Client: How does an antibody grip a largely helical patch where positive charges sit beside greasy side chains? The target is the phosphate ABC transporter substrate-binding protein from Glaciecola sp.

Target sequence: MPLVLAVHQDNEISSLDKKDVIDIYMGRYSTFPNGQIAKPVDFPTNSIERTTFYQALVGKTERKINAYWSRLLFSGRATPPLEASSKQAVIDLLGESTLIYIHKGDITKEMKIVYQL

Starting Fv: VH: QVQLQESGPGLVKPSETLSLTCTVSGGSISSSGYRWGWIRQPPGKGLEWIGSILYSGSTSYNPSLKSRVTISVDTSKNQFSLKMNSMTAADTAVYYCAREVLKVVKRDDDIEVPAVDYWGQGTLVTVSS VL: QSALTQPPSVSGAPGQRVAISCTGSSASSGGGIDAHWYQQLPRTAPKLLIYGDDERASGVPDRFSGSQSGTSASLVITGLQPEDEADYFCQSLGSNLSTMVFGTGTKVTVL

Here is the predicted structure of the unmutated complex.
Amino acid sequence: MPLVLAVHQDNEISSLDKKDVIDIYMGRYSTFPNGQIAKPVDFPTNSIERTTFYQALVGKTERKINAYWSRLLFSGRATPPLEASSKQAVIDLLGESTLIYIHKGDITKEMKIVYQL
Amino acid sequence: QVQLQESGPGLVKPSETLSLTCTVSGGSISSSGYRWGWIRQPPGKGLEWIGSILYSGSTSYNPSLKSRVTISVDTSKNQFSLKMNSMTAADTAVYYCAREVLKVVKRDDDIEVPAVDYWGQGTLVTVSS
Amino acid sequence: QSALTQPPSVSGAPGQRVAISCTGSSASSGGGIDAHWYQQLPRTAPKLLIYGDDERASGVPDRFSGSQSGTSASLVITGLQPEDEADYFCQSLGSNLSTMVFGTGTKVTVL
């Protein structure tokens, strides 16, 4: 089942490209392309969703993503995505500013798909 | 050559607050690429990282100590400080200040782990009535 | 957050080889331990000895080396000398990317 990027149905963003997703999740930008605040959400550490997402998005293992964030945190340059405690917590964190990834089969009526990996 | 020196009281009463200062000489606390930390060692025991601070004021703490620890920085004095509330006999230890730097772990050069490259000489803090 | 596990002590005669293991829960998912090593001589502060696999800190003799395999890291001392009698600690990231954790420590005794 492929992973998709989603926002809340009421979010004005209707689509993102891969570069937009990379820029938000890797801390290069804190906003969607329309200038609204973007709050990326990560699945729990070591989850299949998280490992699959980063491999598909940037070709990196979770270990290398963790090293990337350790470096940025050590220098104070950026803040990593908010880590949810479970799949249900990812769904519950869906709000006006959030960006999530989730399996396409787990999409709810409150979600709008903006990019497909 | 960078040097770190701890200062503060060697005796603290139970339930009181420990206050220590680390003075950095031979280099600037504001230099990029470094984090400034506190590590303690109970007599005859191992090392425990307490927490660290960037010169900007951003902190990271050992989760088991976070509720009672505050680390601060004073760049004008080239110093950083530790306050630890609610001291007990279990907190008796040698307290070290430390400079931390990312070091390559030699795999594919994109993996780095913080290391302590300079230590203070340590100061014994005893918690006693 | 658990300390990294080390043997409490190892010993050897002068000229011999000793090895110190370091294992723990701080390893990344499916990966090996990424550890640094410190030497603490009696009544002194620790000092950085080996960072990563085999990078020696300034002034450290080449009889000290490190290696990492699977979920374990090792410090190896060849040609053991009386001045190598000390406590040795490994250190890595804790469970949080901003945190540190030390090993339980190993006392090296030179016979």

Consultant: In general, it must pair the charges while covering the nonpolar surface. At the start, heavy-chain Asp110 and Glu112 form salt bridges with target Lys64 and Arg71, and light-chain Asp34 with Arg63. Heavy-chain Arg35, Leu54, Leu102 and Pro114 surround target Phe74. All structures and binding outcomes here are computed, not measured. Numbering runs sequentially along each chain.

Client: What do heavy-chain p.Val101Tyr and p.Asp110Tyr do?

Consultant: The design comes out behind in the prediction, with no reliable placement. Val101 grazes target Phe74 in the parent, and tyrosine cannot replace Asp110's salt bridge, but either substitution could be responsible.

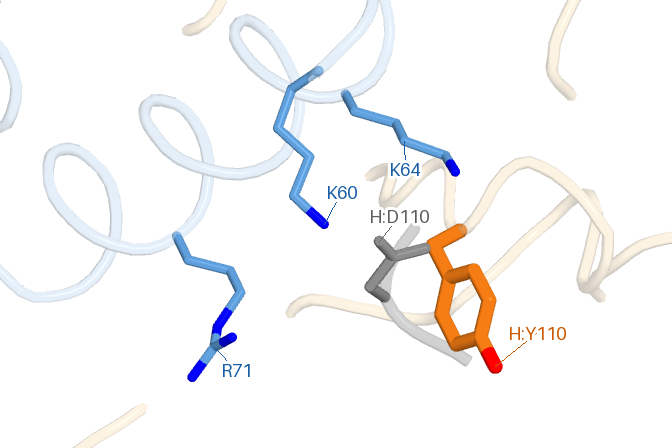
Heavy-chain p.Asp110Tyr near target Lys60, Lys64 and Arg71, with the old side chain gray, the new orange and the target blue. Here and below, any dashes link polar atoms that lie close in one sampled model; the discussion ignores those that don't recur across predictions.

Client: And heavy-chain p.Ser58Asp with p.Asp110Ser?

Consultant: The modelled interface improves, making this the parent. Asp58 gains a faint contact with target Gly76, and Ser110 only brushes Arg63 and Ala67. Heavy-chain Asp109 takes over the Lys64 salt bridge, while Glu112 gains a backbone hydrogen bond to target Ser70. That rearrangement may explain the gain.

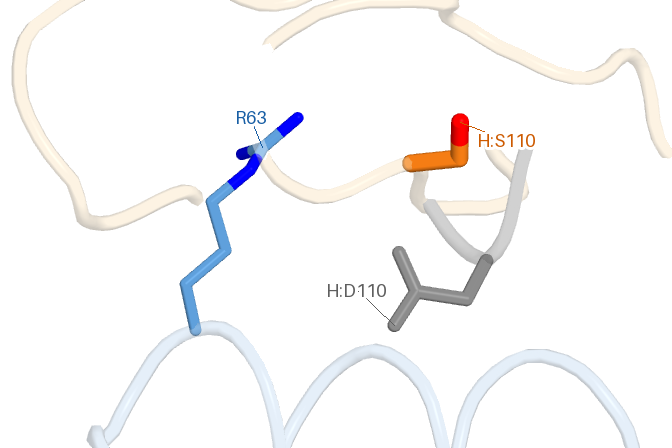
Heavy-chain p.Asp110Ser near target Arg63, with the old binder overlaid on the new pose.

Client: What about heavy-chain p.Asp109Leu and p.Pro114Gly?

Consultant: They come out far behind in the prediction, without a dependable pose. Leucine cannot supply Asp109's charge to target Lys64, and glycine lacks the ring that Pro114 rests against Leu73 and Phe74. Either loss could matter.

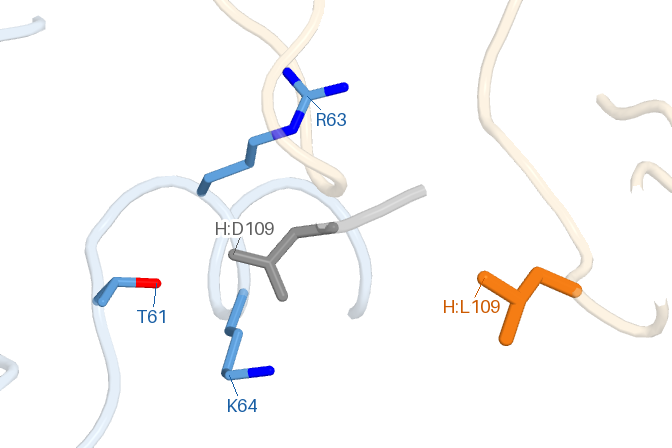
Heavy-chain p.Asp109Leu overlaid on the earlier pose, near target Thr61, Arg63 and Lys64.

Client: Heavy-chain p.Gly33Leu with light-chain p.Ser98Lys?

Consultant: The modelled interface deteriorates sharply, and docking becomes uncertain. Gly33 and Ser98 only skim target Phe74 and Leu73, respectively, so the contacts explain little.

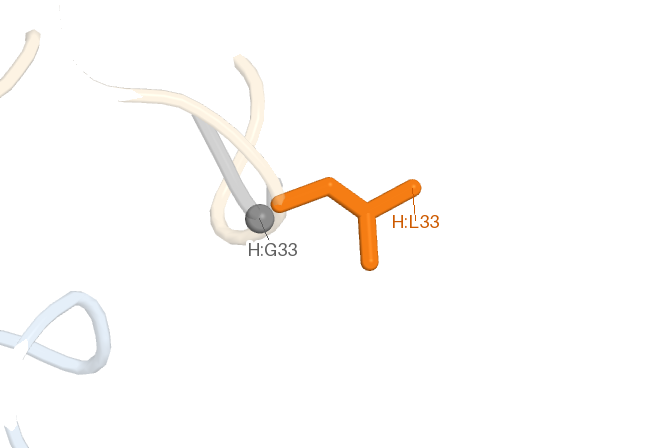
Heavy-chain p.Gly33Leu overlaid on the earlier pose, with no target residue close enough to draw.

Client: How do heavy-chain p.Leu102Phe and p.Arg107Val fare?

Consultant: They come out behind in the prediction. Phe102 extends leucine's contact with target Phe74 to Ser70 and Arg71, and Val107 removes a positive charge near Arg63. Both sound helpful, but heavy-chain Asp109 loses its Lys64 salt bridge and its packing there, which perhaps costs more.

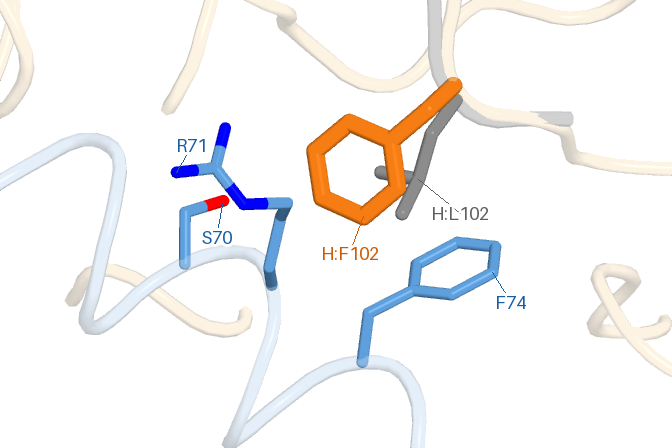
Heavy-chain p.Leu102Phe near target Ser70, Arg71 and Phe74, with the old binder overlaid on the new pose.

Client: Heavy-chain p.Tyr34Met with light-chain p.Leu97Pro?

Consultant: The modelled interface deteriorates greatly, leaving no trustworthy pose. Tyr34 hardly reaches target Phe74, whereas Leu97 lies against Asn66 and Trp69. Proline may disturb that fit, though its effect is not isolated.

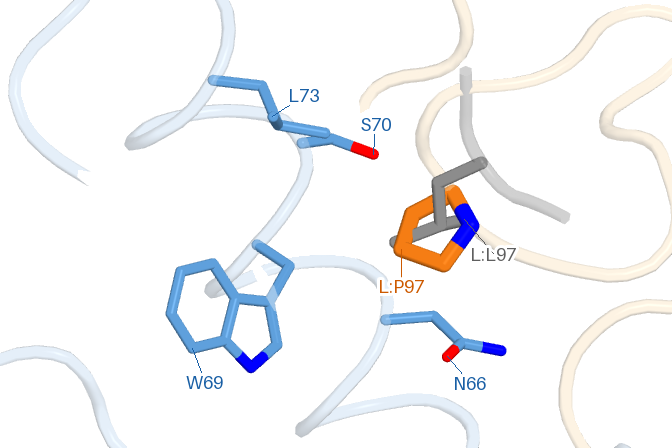
Light-chain p.Leu97Pro near target Asn66, Trp69, Ser70 and Leu73.

Client: What does heavy-chain p.Glu112Leu do alone?

Consultant: It comes out far behind in the prediction and cannot be placed reliably. Glu112's backbone hydrogen bond to target Ser70 does not readily explain this, but a carboxylate plausibly suits these basic surroundings better than leucine.

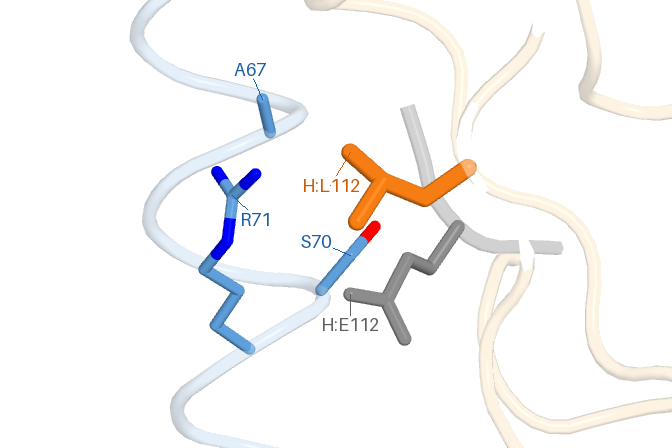
Heavy-chain p.Glu112Leu near target Ala67, Ser70 and Arg71.

Client: Heavy-chain p.Gly33Phe with light-chain p.Leu97Tyr?

Consultant: Here the modelled interface deteriorates severely, with no settled pose. Rings replace a glycine at the edge of target Phe74 and a leucine against Asn66 and Trp69. Crowding at either position is possible.

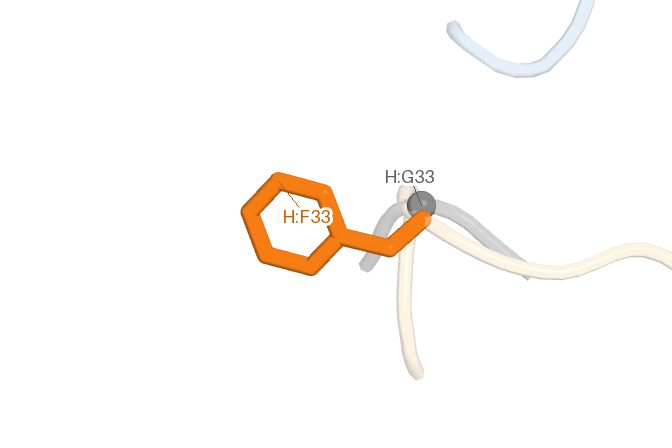
Heavy-chain p.Gly33Phe overlaid on the earlier pose, with no target residue near enough to show.

Client: And heavy-chain p.Ser110Asp with light-chain p.Asp54Glu?

Consultant: This design comes out ahead in the prediction and becomes the parent. The restored Asp110, like serine, just brushes target Arg63 and Ala67, and neither acid at light-chain 54 makes lasting contact. The benefit may be indirect: heavy-chain Asp109 gains a hydrogen bond to target Thr61, and light-chain Ser29 settles against Arg63.

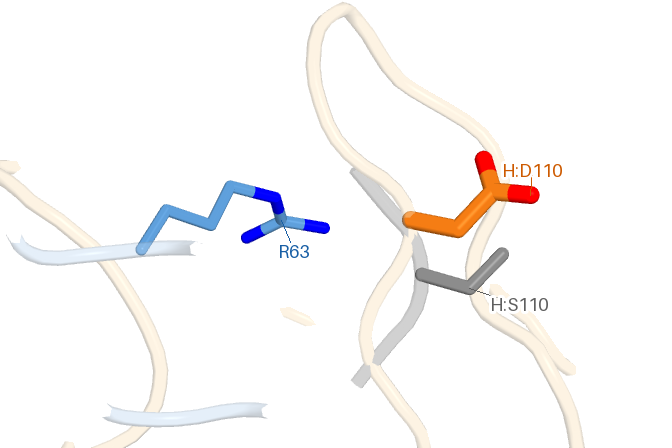
Heavy-chain p.Ser110Asp near target Arg63.

Client: Heavy-chain p.Glu100Arg with light-chain p.Leu97Thr?

Consultant: The pair comes out far behind in the prediction, its placement unresolved. Glu100 lies against target Phe74, and Leu97 against Asn66, Trp69 and Leu73. Reversing the charge near a basic patch could hurt, as could shrinking the leucine.

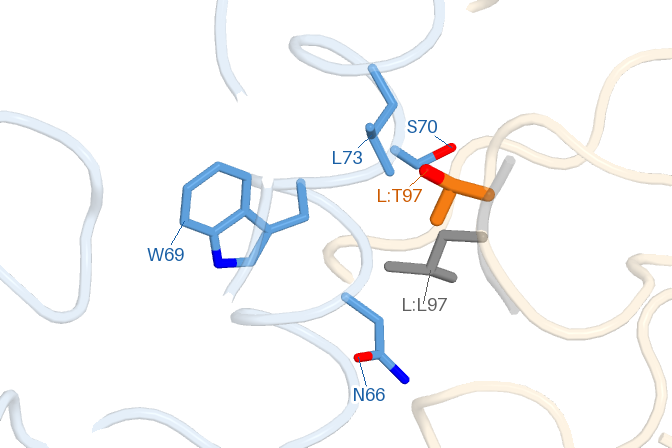
Light-chain p.Leu97Thr overlaid on the earlier pose, near target Asn66, Trp69, Ser70 and Leu73.

Client: What about heavy-chain p.Glu112Leu in this parent?

Consultant: The modelled interface deteriorates. Leucine touches target Ala67, Ser70 and Arg71, but gives up glutamate's Arg71 salt bridge and the backbone bond to Ser70. Heavy-chain Asp110 gains a salt bridge to Lys64, while Asp109 loses its hydrogen bonds to Thr61 and Arg63. I infer that Glu112 both matches the local charge and helps position CDR-H3.

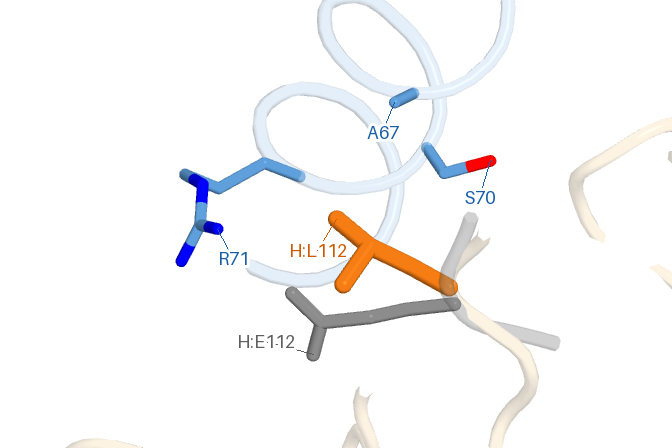
Heavy-chain p.Glu112Leu beside target Ala67, Ser70 and Arg71.

Client: Light-chain p.Ser26Arg and p.Leu97Arg?

Consultant: They come out far behind in the prediction, and the pose shifts. Arg26 reaches target Thr45, where serine had no stable contact. Arg97 trades leucine's packing for a salt bridge with Asp42, close to the like charge of Arg50. Heavy-chain Asp108 and Asp110 gain salt bridges, but Asp109 loses its hydrogen bonds. The new charge pairs apparently cannot compensate for the old fit.

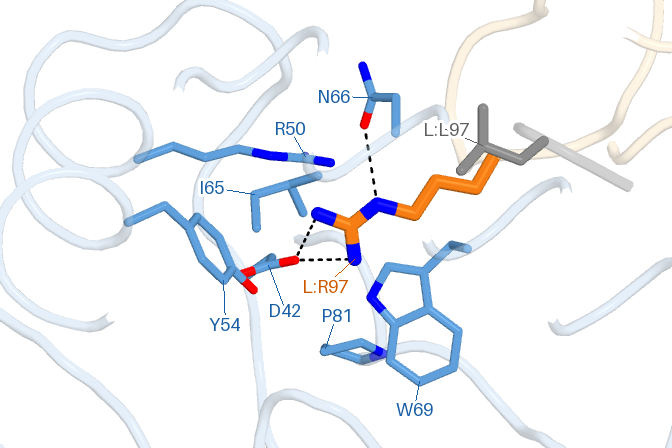
Light-chain p.Leu97Arg near target Asp42, Arg50, Asn66 and Trp69.

Client: Heavy-chain p.Ile111Met with light-chain p.Gly31His?

Consultant: The modelled interface improves, and both enter the parent. Met111 covers target Arg63, Asn66 and Ala67, as isoleucine does, while His31 loses glycine's faint touch on Asn46. Flexible methionine may fit the helix better, but the contacts offer no clear explanation.

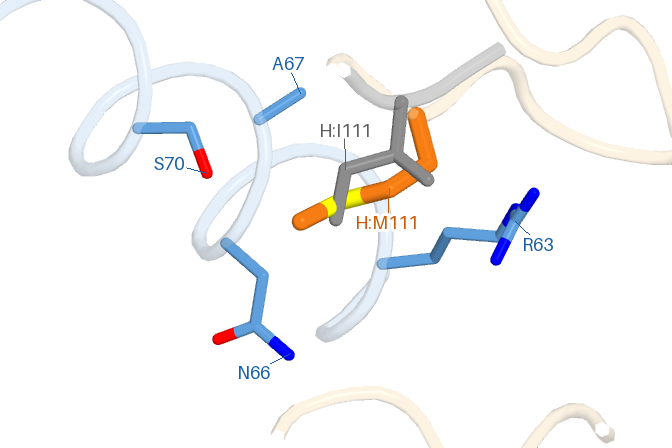
Heavy-chain p.Ile111Met near target Arg63, Asn66, Ala67 and Ser70.

Client: Heavy-chain p.Asp109Met with light-chain p.Leu97Ser?

Consultant: That design comes out far behind in the prediction, with no credible pose. Methionine cannot reproduce Asp109's polar side-chain contacts around target Thr61 and Lys64, and serine offers Asn66 less surface than leucine. Their effects cannot be separated.

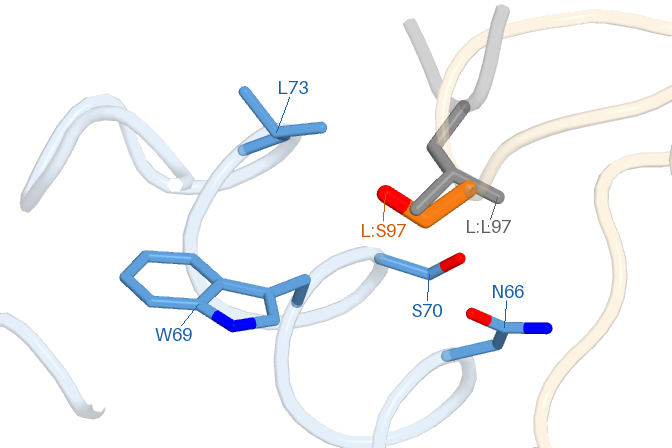
Light-chain p.Leu97Ser near target Asn66, Trp69, Ser70 and Leu73.

Client: And light-chain p.Gly30Asn?

Consultant: The modelled interface improves, so this becomes the parent. Glycine only grazes target Asn46, whereas asparagine nestles against it. A modest polar side chain probably fills space beside this polar loop residue.

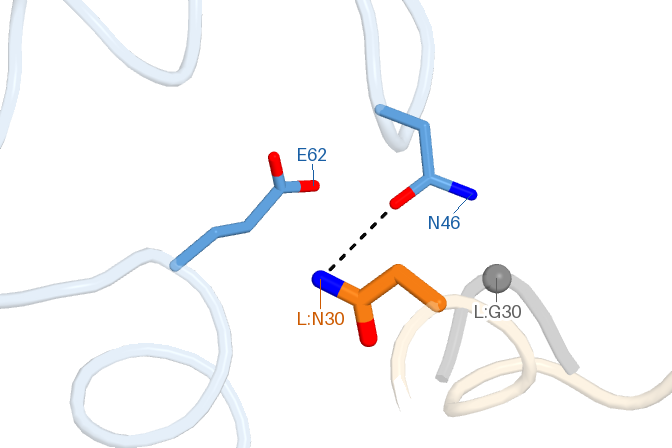
Light-chain p.Gly30Asn near target Asn46 and Glu62.

Client: What about heavy-chain p.Met111Ile with light-chain p.His31Gly?

Consultant: Reverting both comes out far behind in the prediction. Ile111 keeps target Arg63 and Ala67 but swaps Asn66 for Lys64, and Gly31 loses histidine's slight contact with Arg63. Heavy-chain Asp109 also loses its hydrogen bonds to Thr61 and Arg63, suggesting that Met111, His31 or both support its position.

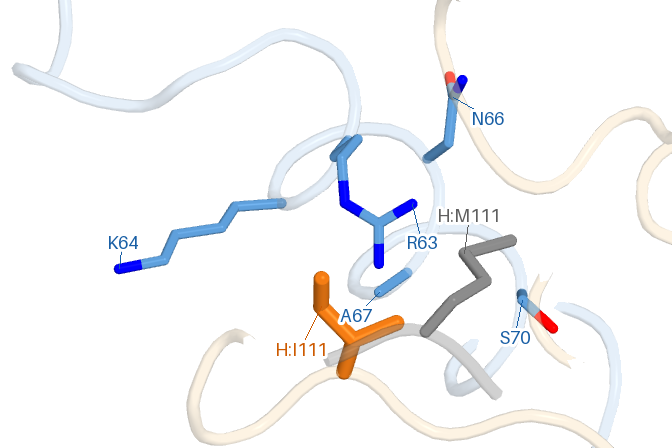
Heavy-chain p.Met111Ile near target Arg63, Lys64, Asn66 and Ala67.

Client: Which design is best overall?

Consultant: The one carrying heavy-chain p.Ser58Asp and p.Ile111Met with light-chain p.Gly30Asn, p.Gly31His and p.Asp54Glu. It comes out far ahead of the start in the prediction, with a confidently modelled interface.

Final Fv: VH: QVQLQESGPGLVKPSETLSLTCTVSGGSISSSGYRWGWIRQPPGKGLEWIGSILYSGDTSYNPSLKSRVTISVDTSKNQFSLKMNSMTAADTAVYYCAREVLKVVKRDDDMEVPAVDYWGQGTLVTVSS VL: QSALTQPPSVSGAPGQRVAISCTGSSASSNHGIDAHWYQQLPRTAPKLLIYGDEERASGVPDRFSGSQSGTSASLVITGLQPEDEADYFCQSLGSNLSTMVFGTGTKVTVL

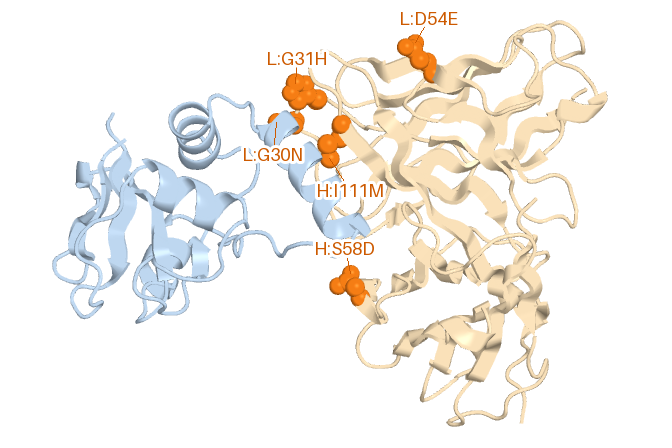
The final complex, with the target pale blue, the binder pale orange and side chains differing from the start as orange spheres.

Client: What does this target want from a binder?

Consultant: The predictions favor acids facing its basic helix: heavy-chain Asp109 at target Lys64 and Thr61, heavy-chain Glu112 at Arg71, and light-chain Asp34 at Arg63. Target Phe74 stays enclosed by heavy-chain Arg35, Glu100, Leu102 and Pro114. The predictions also favor heavy-chain Met111 along the helix together with light-chain His31, a polar light-chain Asn30 against target Asn46, and light-chain Leu97 against Asn66.

They disfavor leucine at heavy-chain 112 most directly. On the weaker evidence of paired substitutions, they also argue against making heavy-chain Asp109 hydrophobic, enlarging heavy-chain Gly33 or replacing light-chain Leu97. Extra packing or new salt bridges do not appear to pay when Asp109 loses its hold.